The starting design is a 65-residue minibinder directed at a pyridoxamine 5'-phosphate oxidase N-terminal domain-containing protein.

Target sequence: MNYEEALPFLRKNHKGVVSTTRPDGSTHSSIVVCGIYREKPTFVSVYPKSQKIENLRRNPNCTLVSVTGDWRNYAVVEGTVLMTDYDSFDNESMRIKLREAYMSCSDTPHPNWEEYDKAMVQQKAVIVSIDPRRVYGLLR

Starting binder: SEEEILDLLFKIYDNLSESEKQFFLMVFKDIIDSDDPEEPSMSHVYEEMSKFFSLEKFIKELESQ

In silico complex, binder last:
Amino acid sequence: MNYEEALPFLRKNHKGVVSTTRPDGSTHSSIVVCGIYREKPTFVSVYPKSQKIENLRRNPNCTLVSVTGDWRNYAVVEGTVLMTDYDSFDNESMRIKLREAYMSCSDTPHPNWEEYDKAMVQQKAVIVSIDPRRVYGLLR
Amino acid sequence: SEEEILDLLFKIYDNLSESEKQFFLMVFKDIIDSDDPEEPSMSHVYEEMSKFFSLEKFIKELESQ
């Protein structure tokens, strides 16, 4: 399986698990809401103090498993992350990007974009995108 | 108590619309993840969740049922 084959599935399935590397080399796994933003597997971290974000800042290698609730379909993406954050972009640019990223990871718009925008800037939310290196799984 | 807070958060979640559920889960999971695999304090989780949601409003809506 290559990334182009997995792309339609990753665009539609928003339930994922991301694995990152701790300082001691052990694996940390967490549940994410994911999708495809600007052609890359993506999730938004609304709380960048989370262990997965701290791990990725130190070691950008990660694995994303996207799997359906019935276990019949899954794709695994191994790669390195690119973070889009308030360190790199101003607040207005991030507001636009964070709304776009949310819509890429959701089938519905946020119920209150003003509350979303406020929370994102206050908490310094991060868009995490994966440059795929290796892709595998079972899609039917 | 810790269990009472967790039960309240699940009760709030179960009564949200589908679009509200998705954002609620994003926030909840990120906060849980911040405390590495030790069990997080539900009082701390509630406090941090309150920065993203008006939890008091949701509780009031539940009680009006």

All structures and outcomes here are computed predictions, and none has been measured.

The binder lays its second helix across the target. Its Phe23 and Met26 rest on a largely hydrophobic surface around target Tyr102, while its Asp30 and Asp33 meet a polar patch around target Lys52. From the third helix, Glu48 hydrogen-bonds to target Tyr47, and Phe52 lies against target Val46, Ala119 and Gln123. Each candidate is made from, and compared with, the template, meaning the best design so far.

## Leucine at 30

Does changing aspartate 30 to leucine make the binder less effective?

Prediction: Yes, less effective. Asp30 hydrogen-bonds to target Ser45 and the backbone of Val46 and Tyr47, and forms a salt bridge with Lys52. Leucine's side chain can do none of this, which may be why the candidate has no reliable placement.

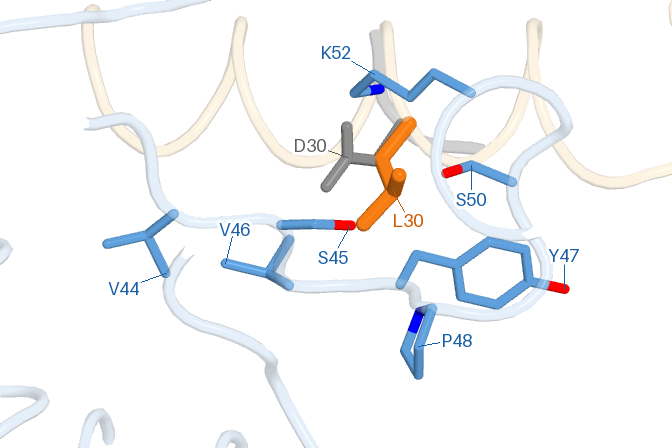
Aspartate 30 (gray) to leucine (orange), overlaid on the template's pose, with target residues including Ser45 and Lys52 in blue. The close-ups each come from a single predicted structure, whose polar contacts are dashed; the text follows the consensus of the predictions, so the two can differ.

## Phenylalanine at 30

In which direction does aspartate 30 to phenylalanine push binding?

Prediction: Downward. The candidate's position on the target is uncertain, but a bulky, uncharged ring would presumably leave aspartate's polar partners unsatisfied.

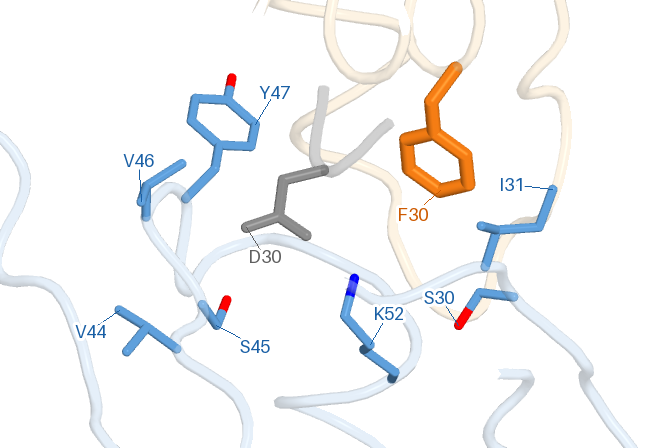
Aspartate 30 to phenylalanine, overlaid on the template's pose near target Ser45, Tyr47 and Lys52.

## Glutamate at 26

Does methionine 26 to glutamate tend to improve or spoil binding?

Prediction: It tends to spoil it. Met26 nestles against target Val33, Val44 and Tyr102. No dependable pose emerges with glutamate, whose charge is probably costly to bury among these hydrophobic side chains.

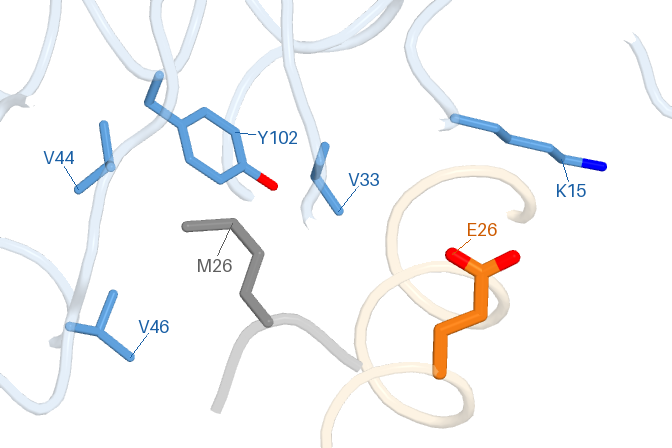
Methionine 26 to glutamate, overlaid on the template's pose near target Val33, Val44 and Tyr102.

## Glutamine at 30, tryptophan at 33

Do aspartate 30 to glutamine and aspartate 33 to tryptophan compromise binding?

Prediction: Yes, together they compromise it. Asp33 hydrogen-bonds to target His28 and the backbone of Gln51 and Lys52. Both aspartates also pair with the charge of Lys52, which neutral replacements cannot do. The new pose is uncertain, and neither change can be blamed alone.

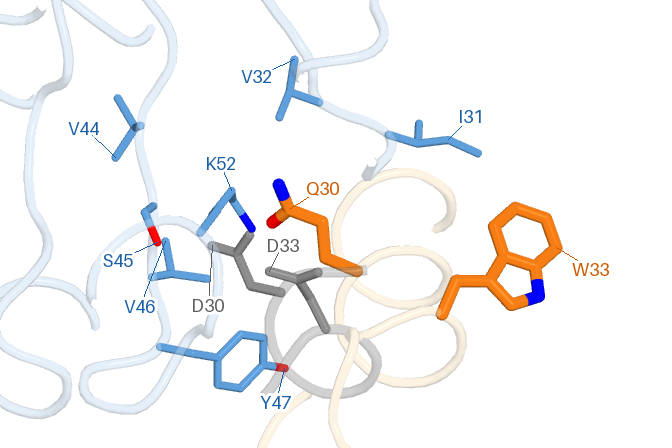
Aspartate 30 to glutamine and aspartate 33 to tryptophan, with target Ser45, Tyr47 and Lys52.

## Proline at 22, tyrosine at 23

Do glutamine 22 to proline and phenylalanine 23 to tyrosine render the binder less effective?

Prediction: No, more effective. Proline gives up glutamine's hydrogen bonds to target Ser106 and the Cys105 backbone, and only grazes the surface. Tyrosine keeps phenylalanine's contacts with target Tyr102, His110, Tyr116 and Met120. Elsewhere, binder Asp35 gains a backbone hydrogen bond to target Gln51, Phe52 reaches target Tyr47, and Lys29 draws away from target Ile31. This comparison cannot divide the credit, and both changes enter the template.

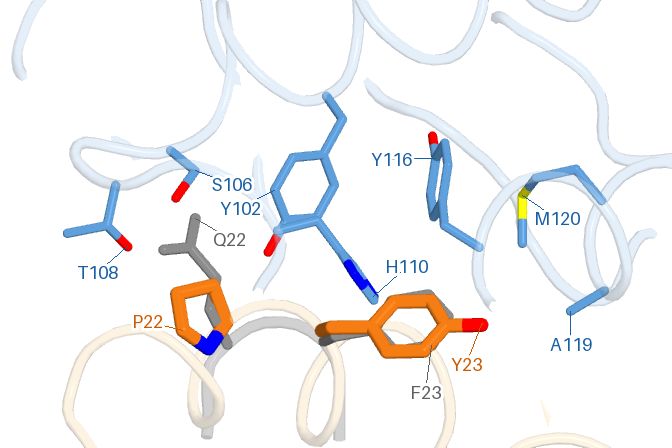
Glutamine 22 to proline and phenylalanine 23 to tyrosine, with target Tyr102, Ser106, His110 and Tyr116.

## Tyrosine at 31

Which way does isoleucine 31 to tyrosine move binding?

Prediction: Downward. Either side chain touches target Tyr47, but with tyrosine, binder Asp30 loses its hydrogen bond to that residue's backbone and Ser34 no longer rests against it. Met26 also leaves target Val33. The larger ring may nudge the helix out of place, outweighing new contacts with target His28, Ile31 and Tyr102.

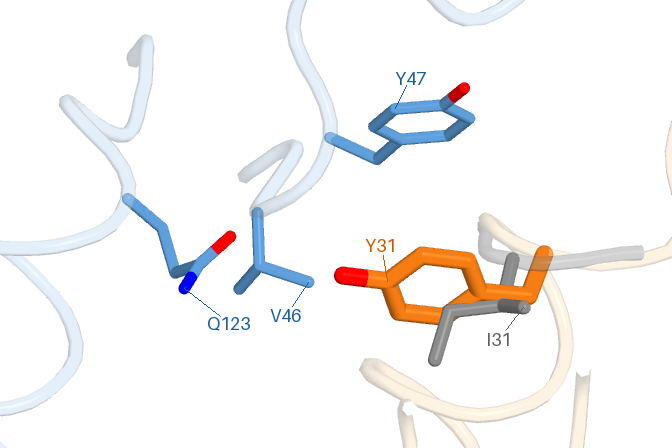
Isoleucine 31 to tyrosine, beside target Val46, Tyr47 and Gln123.

## Alanine at 23, leucine at 31

Would tyrosine 23 to alanine with isoleucine 31 to leucine improve or spoil binding?

Prediction: The pair spoils it badly. The candidate cannot be placed with confidence. Removing the ring that lies against target Tyr102, His110, Tyr116 and Met120 is a plausible cause, though the reshaped side chain beside target Tyr47 may contribute.

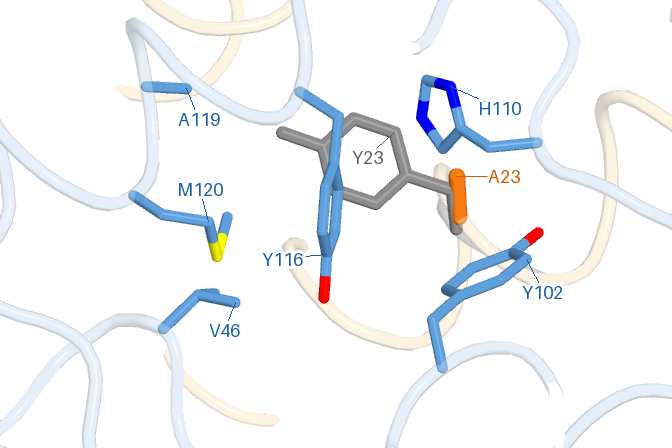
Tyrosine 23 to alanine, with target Tyr102, His110, Tyr116 and Met120.

## Methionine at 35

Does aspartate 35 to methionine compromise binding relative to the template?

Prediction: No, it is an improvement. This loop residue hydrogen-bonds to target Gln51 through its backbone both before and after, and the backbone of binder Asp33 now adds a bond to Gln51. The benefit may therefore be indirect, through how the loop settles. Met35 is carried forward.

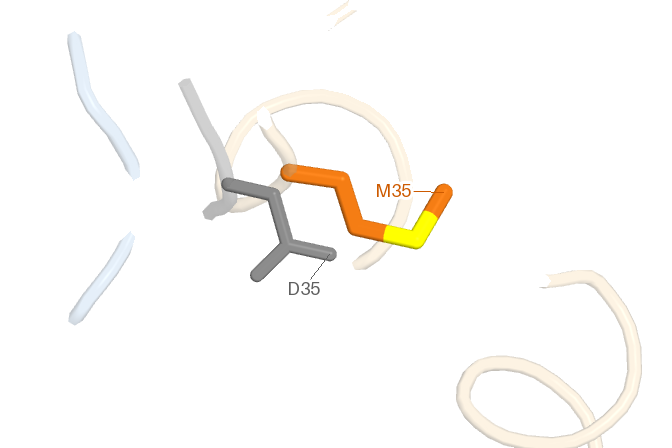
Aspartate 35 to methionine, with no target residue near enough to show.

## Glutamine at 22

Does proline 22 to glutamine leave the binder less effective?

Prediction: Yes, less effective. Both residues touch target Ser106, and glutamine even restores a hydrogen bond to it, so the contacts do not explain the result. Proline's rigidity may help shape the early part of the helix.

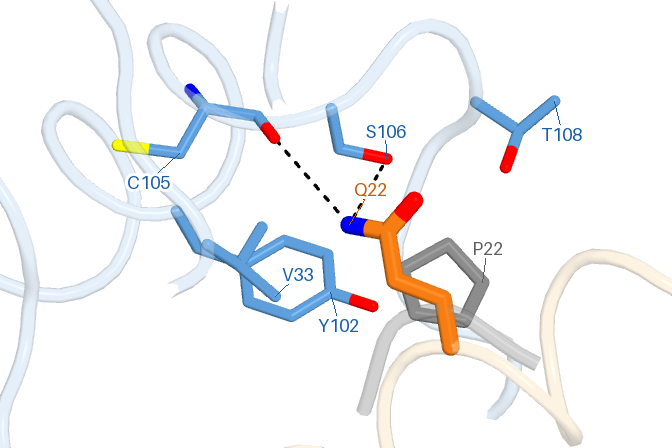
Proline 22 to glutamine, near target Tyr102, Cys105 and Ser106.

## Isoleucine at 19, methionine at 33

In which direction do serine 19 to isoleucine and aspartate 33 to methionine push binding?

Prediction: Steeply downward. Ser19 merely brushes the target around Pro109 and Pro111, whereas Asp33 bonds with target His28, Gln51 and Lys52. Losing the aspartate seems the likelier cause, but the changes come together and yield no trustworthy pose.

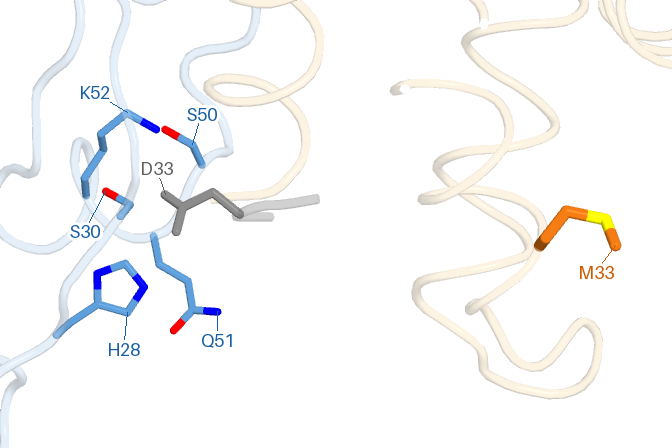
Aspartate 33 to methionine, overlaid on the template's pose near target His28, Gln51 and Lys52.

## Alanine at 22, isoleucine at 27

Do proline 22 to alanine and valine 27 to isoleucine tend to help or harm binding?

Prediction: They harm it greatly. In the template, Pro22 rests on target Ser106 and Val27 on target Val46. Lost rigidity or crowding at Val46 could be responsible, but the candidate's placement is too uncertain to tell.

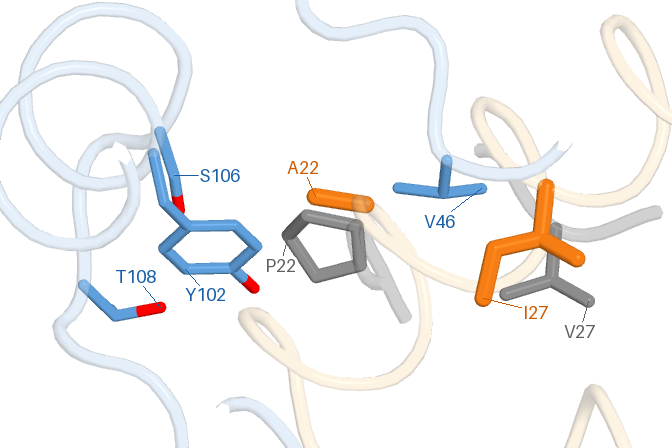
Proline 22 to alanine and valine 27 to isoleucine, overlaid on the template's pose near target Val46 and Ser106.

## Glutamine at 25

Does leucine 25 to glutamine compromise binding?

Prediction: No, it roughly matches the template. Leucine only skims target Val33 and glutamine makes no lasting contact, so little seems to be at stake. The template keeps leucine.

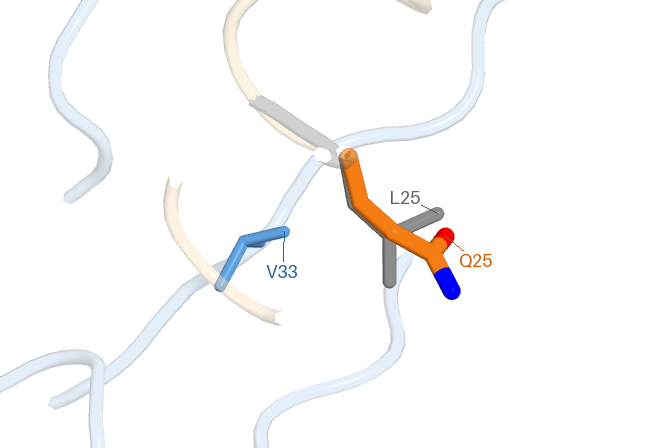
Leucine 25 to glutamine, near target Val33.

## Tyrosine at 29

Does lysine 29 to tyrosine render the binder less effective?

Prediction: No, more effective. Lysine hardly reaches Ile31 on a target strand, while tyrosine lies against it, probably because a broad ring suits that hydrophobic side chain. Binder Asp30 also gains contact with target Ser45, and Asp33 with target His28 and Ser30. Tyr29 joins the template.

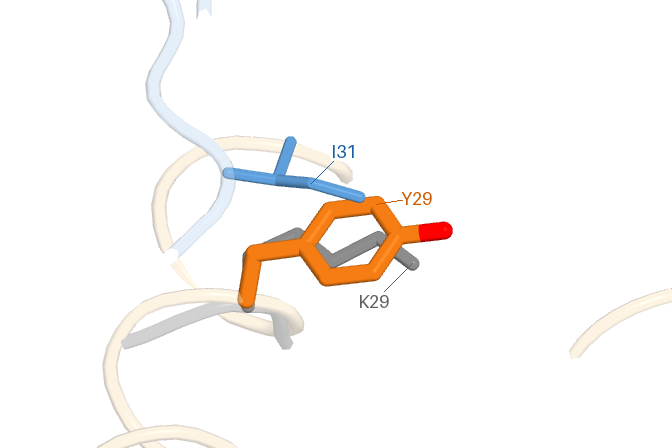
Lysine 29 to tyrosine, beside target Ile31.

## Valine at 31

Which way does changing the binder's isoleucine 31 to valine push binding?

Prediction: Downward. Valine still touches target Tyr47, so the contacts offer no clear reason. Since the larger tyrosine also fares worse, isoleucine may simply be the closer fit.

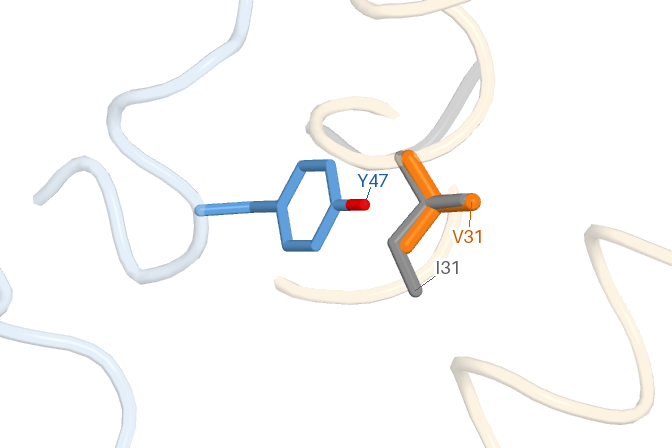
Isoleucine 31 to valine, beside target Tyr47.

## Serine at 30

Is aspartate 30 to serine likely to improve or spoil binding?

Prediction: It spoils it severely. Serine keeps the hydrogen bond to the target's Val46 backbone but loses those to Ser45 and the Tyr47 backbone, along with the Lys52 salt bridge. Binder Tyr23 also loses a backbone bond to target Tyr102, and Phe52 leaves target Tyr47. Polarity alone seems insufficient without aspartate's reach and charge.

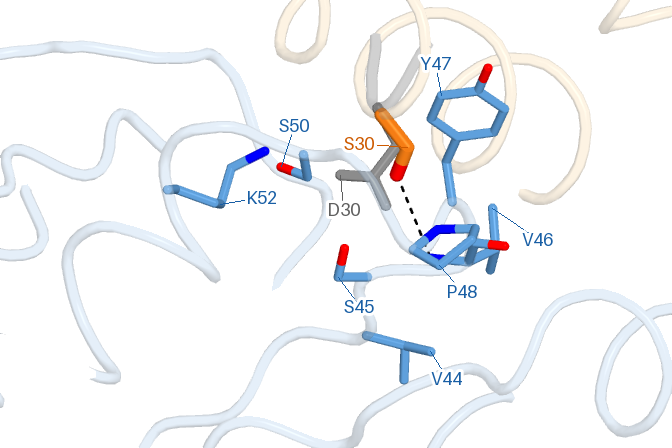
Aspartate 30 to serine, with target Ser45, Val46, Tyr47 and Lys52.

## Alanine at 23

Does tyrosine 23 to alanine, on its own, compromise binding?

Prediction: Yes, heavily. Alanine retains the backbone hydrogen bond to target Tyr102 and still touches His110, but the packing against Tyr102, Tyr116 and Met120 is gone. Binder Phe52 also parts from target Met120. A methyl group is apparently too small to fill this site.

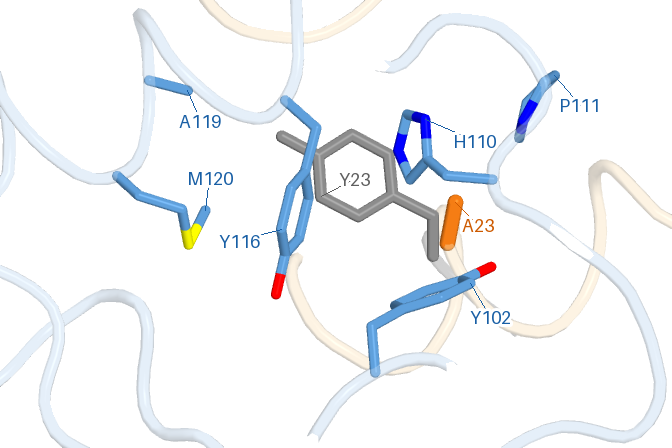
Tyrosine 23 to alanine, among target Tyr102, His110, Tyr116 and Met120.

## Methionine at 53

Does phenylalanine 53 to methionine make the binder less effective?

Prediction: No, more effective. With either side chain, this loop residue makes only glancing contact with target Glu115, leaving the gain unexplained. Met53 is kept.

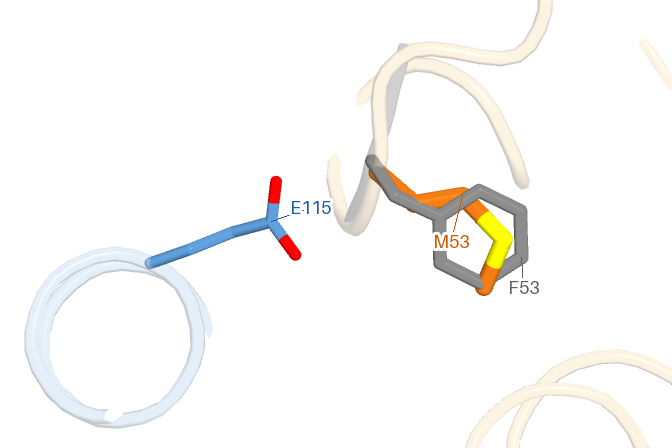
Phenylalanine 53 to methionine, near target Glu115.

## What the target wants

The best design carries Pro22, Tyr23, Tyr29, Met35 and Met53. It is predicted to bind far better than the start, and its interface is modelled with confidence.

Final binder: SEEEILDLLFKIYDNLSESEKPYFLMVFYDIIDSMDPEEPSMSHVYEEMSKFMSLEKFIKELESQ

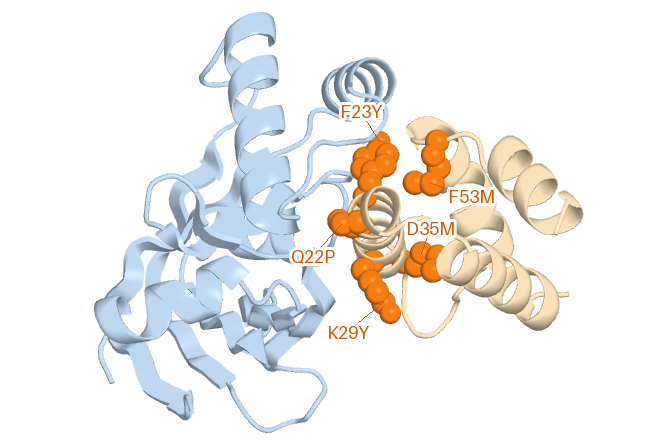
The final complex, with the target pale blue, the binder pale orange and side chains that differ from the start as orange spheres.

The predictions favor a second helix that offers both hydrophobic and acidic side chains. It wants an aromatic ring at 23 for the site around target Tyr102 and Tyr116, though tyrosine is never compared with phenylalanine in isolation. Methionine suits 26, tyrosine at 29 covers target Ile31, and isoleucine at 31 fits against target Tyr47. Aspartates at 30 and 33 engage target Lys52 and nearby backbone, with firmer evidence for 30 because 33 is never changed alone.

Proline is favored over glutamine at 22, and methionine at loop positions 35 and 53, for less evident reasons, while 25 tolerates glutamine. The predictions argue against trimming 23 to alanine, putting a negative charge at 26, making 31 larger or smaller, and trading aspartate 30 for a neutral side chain.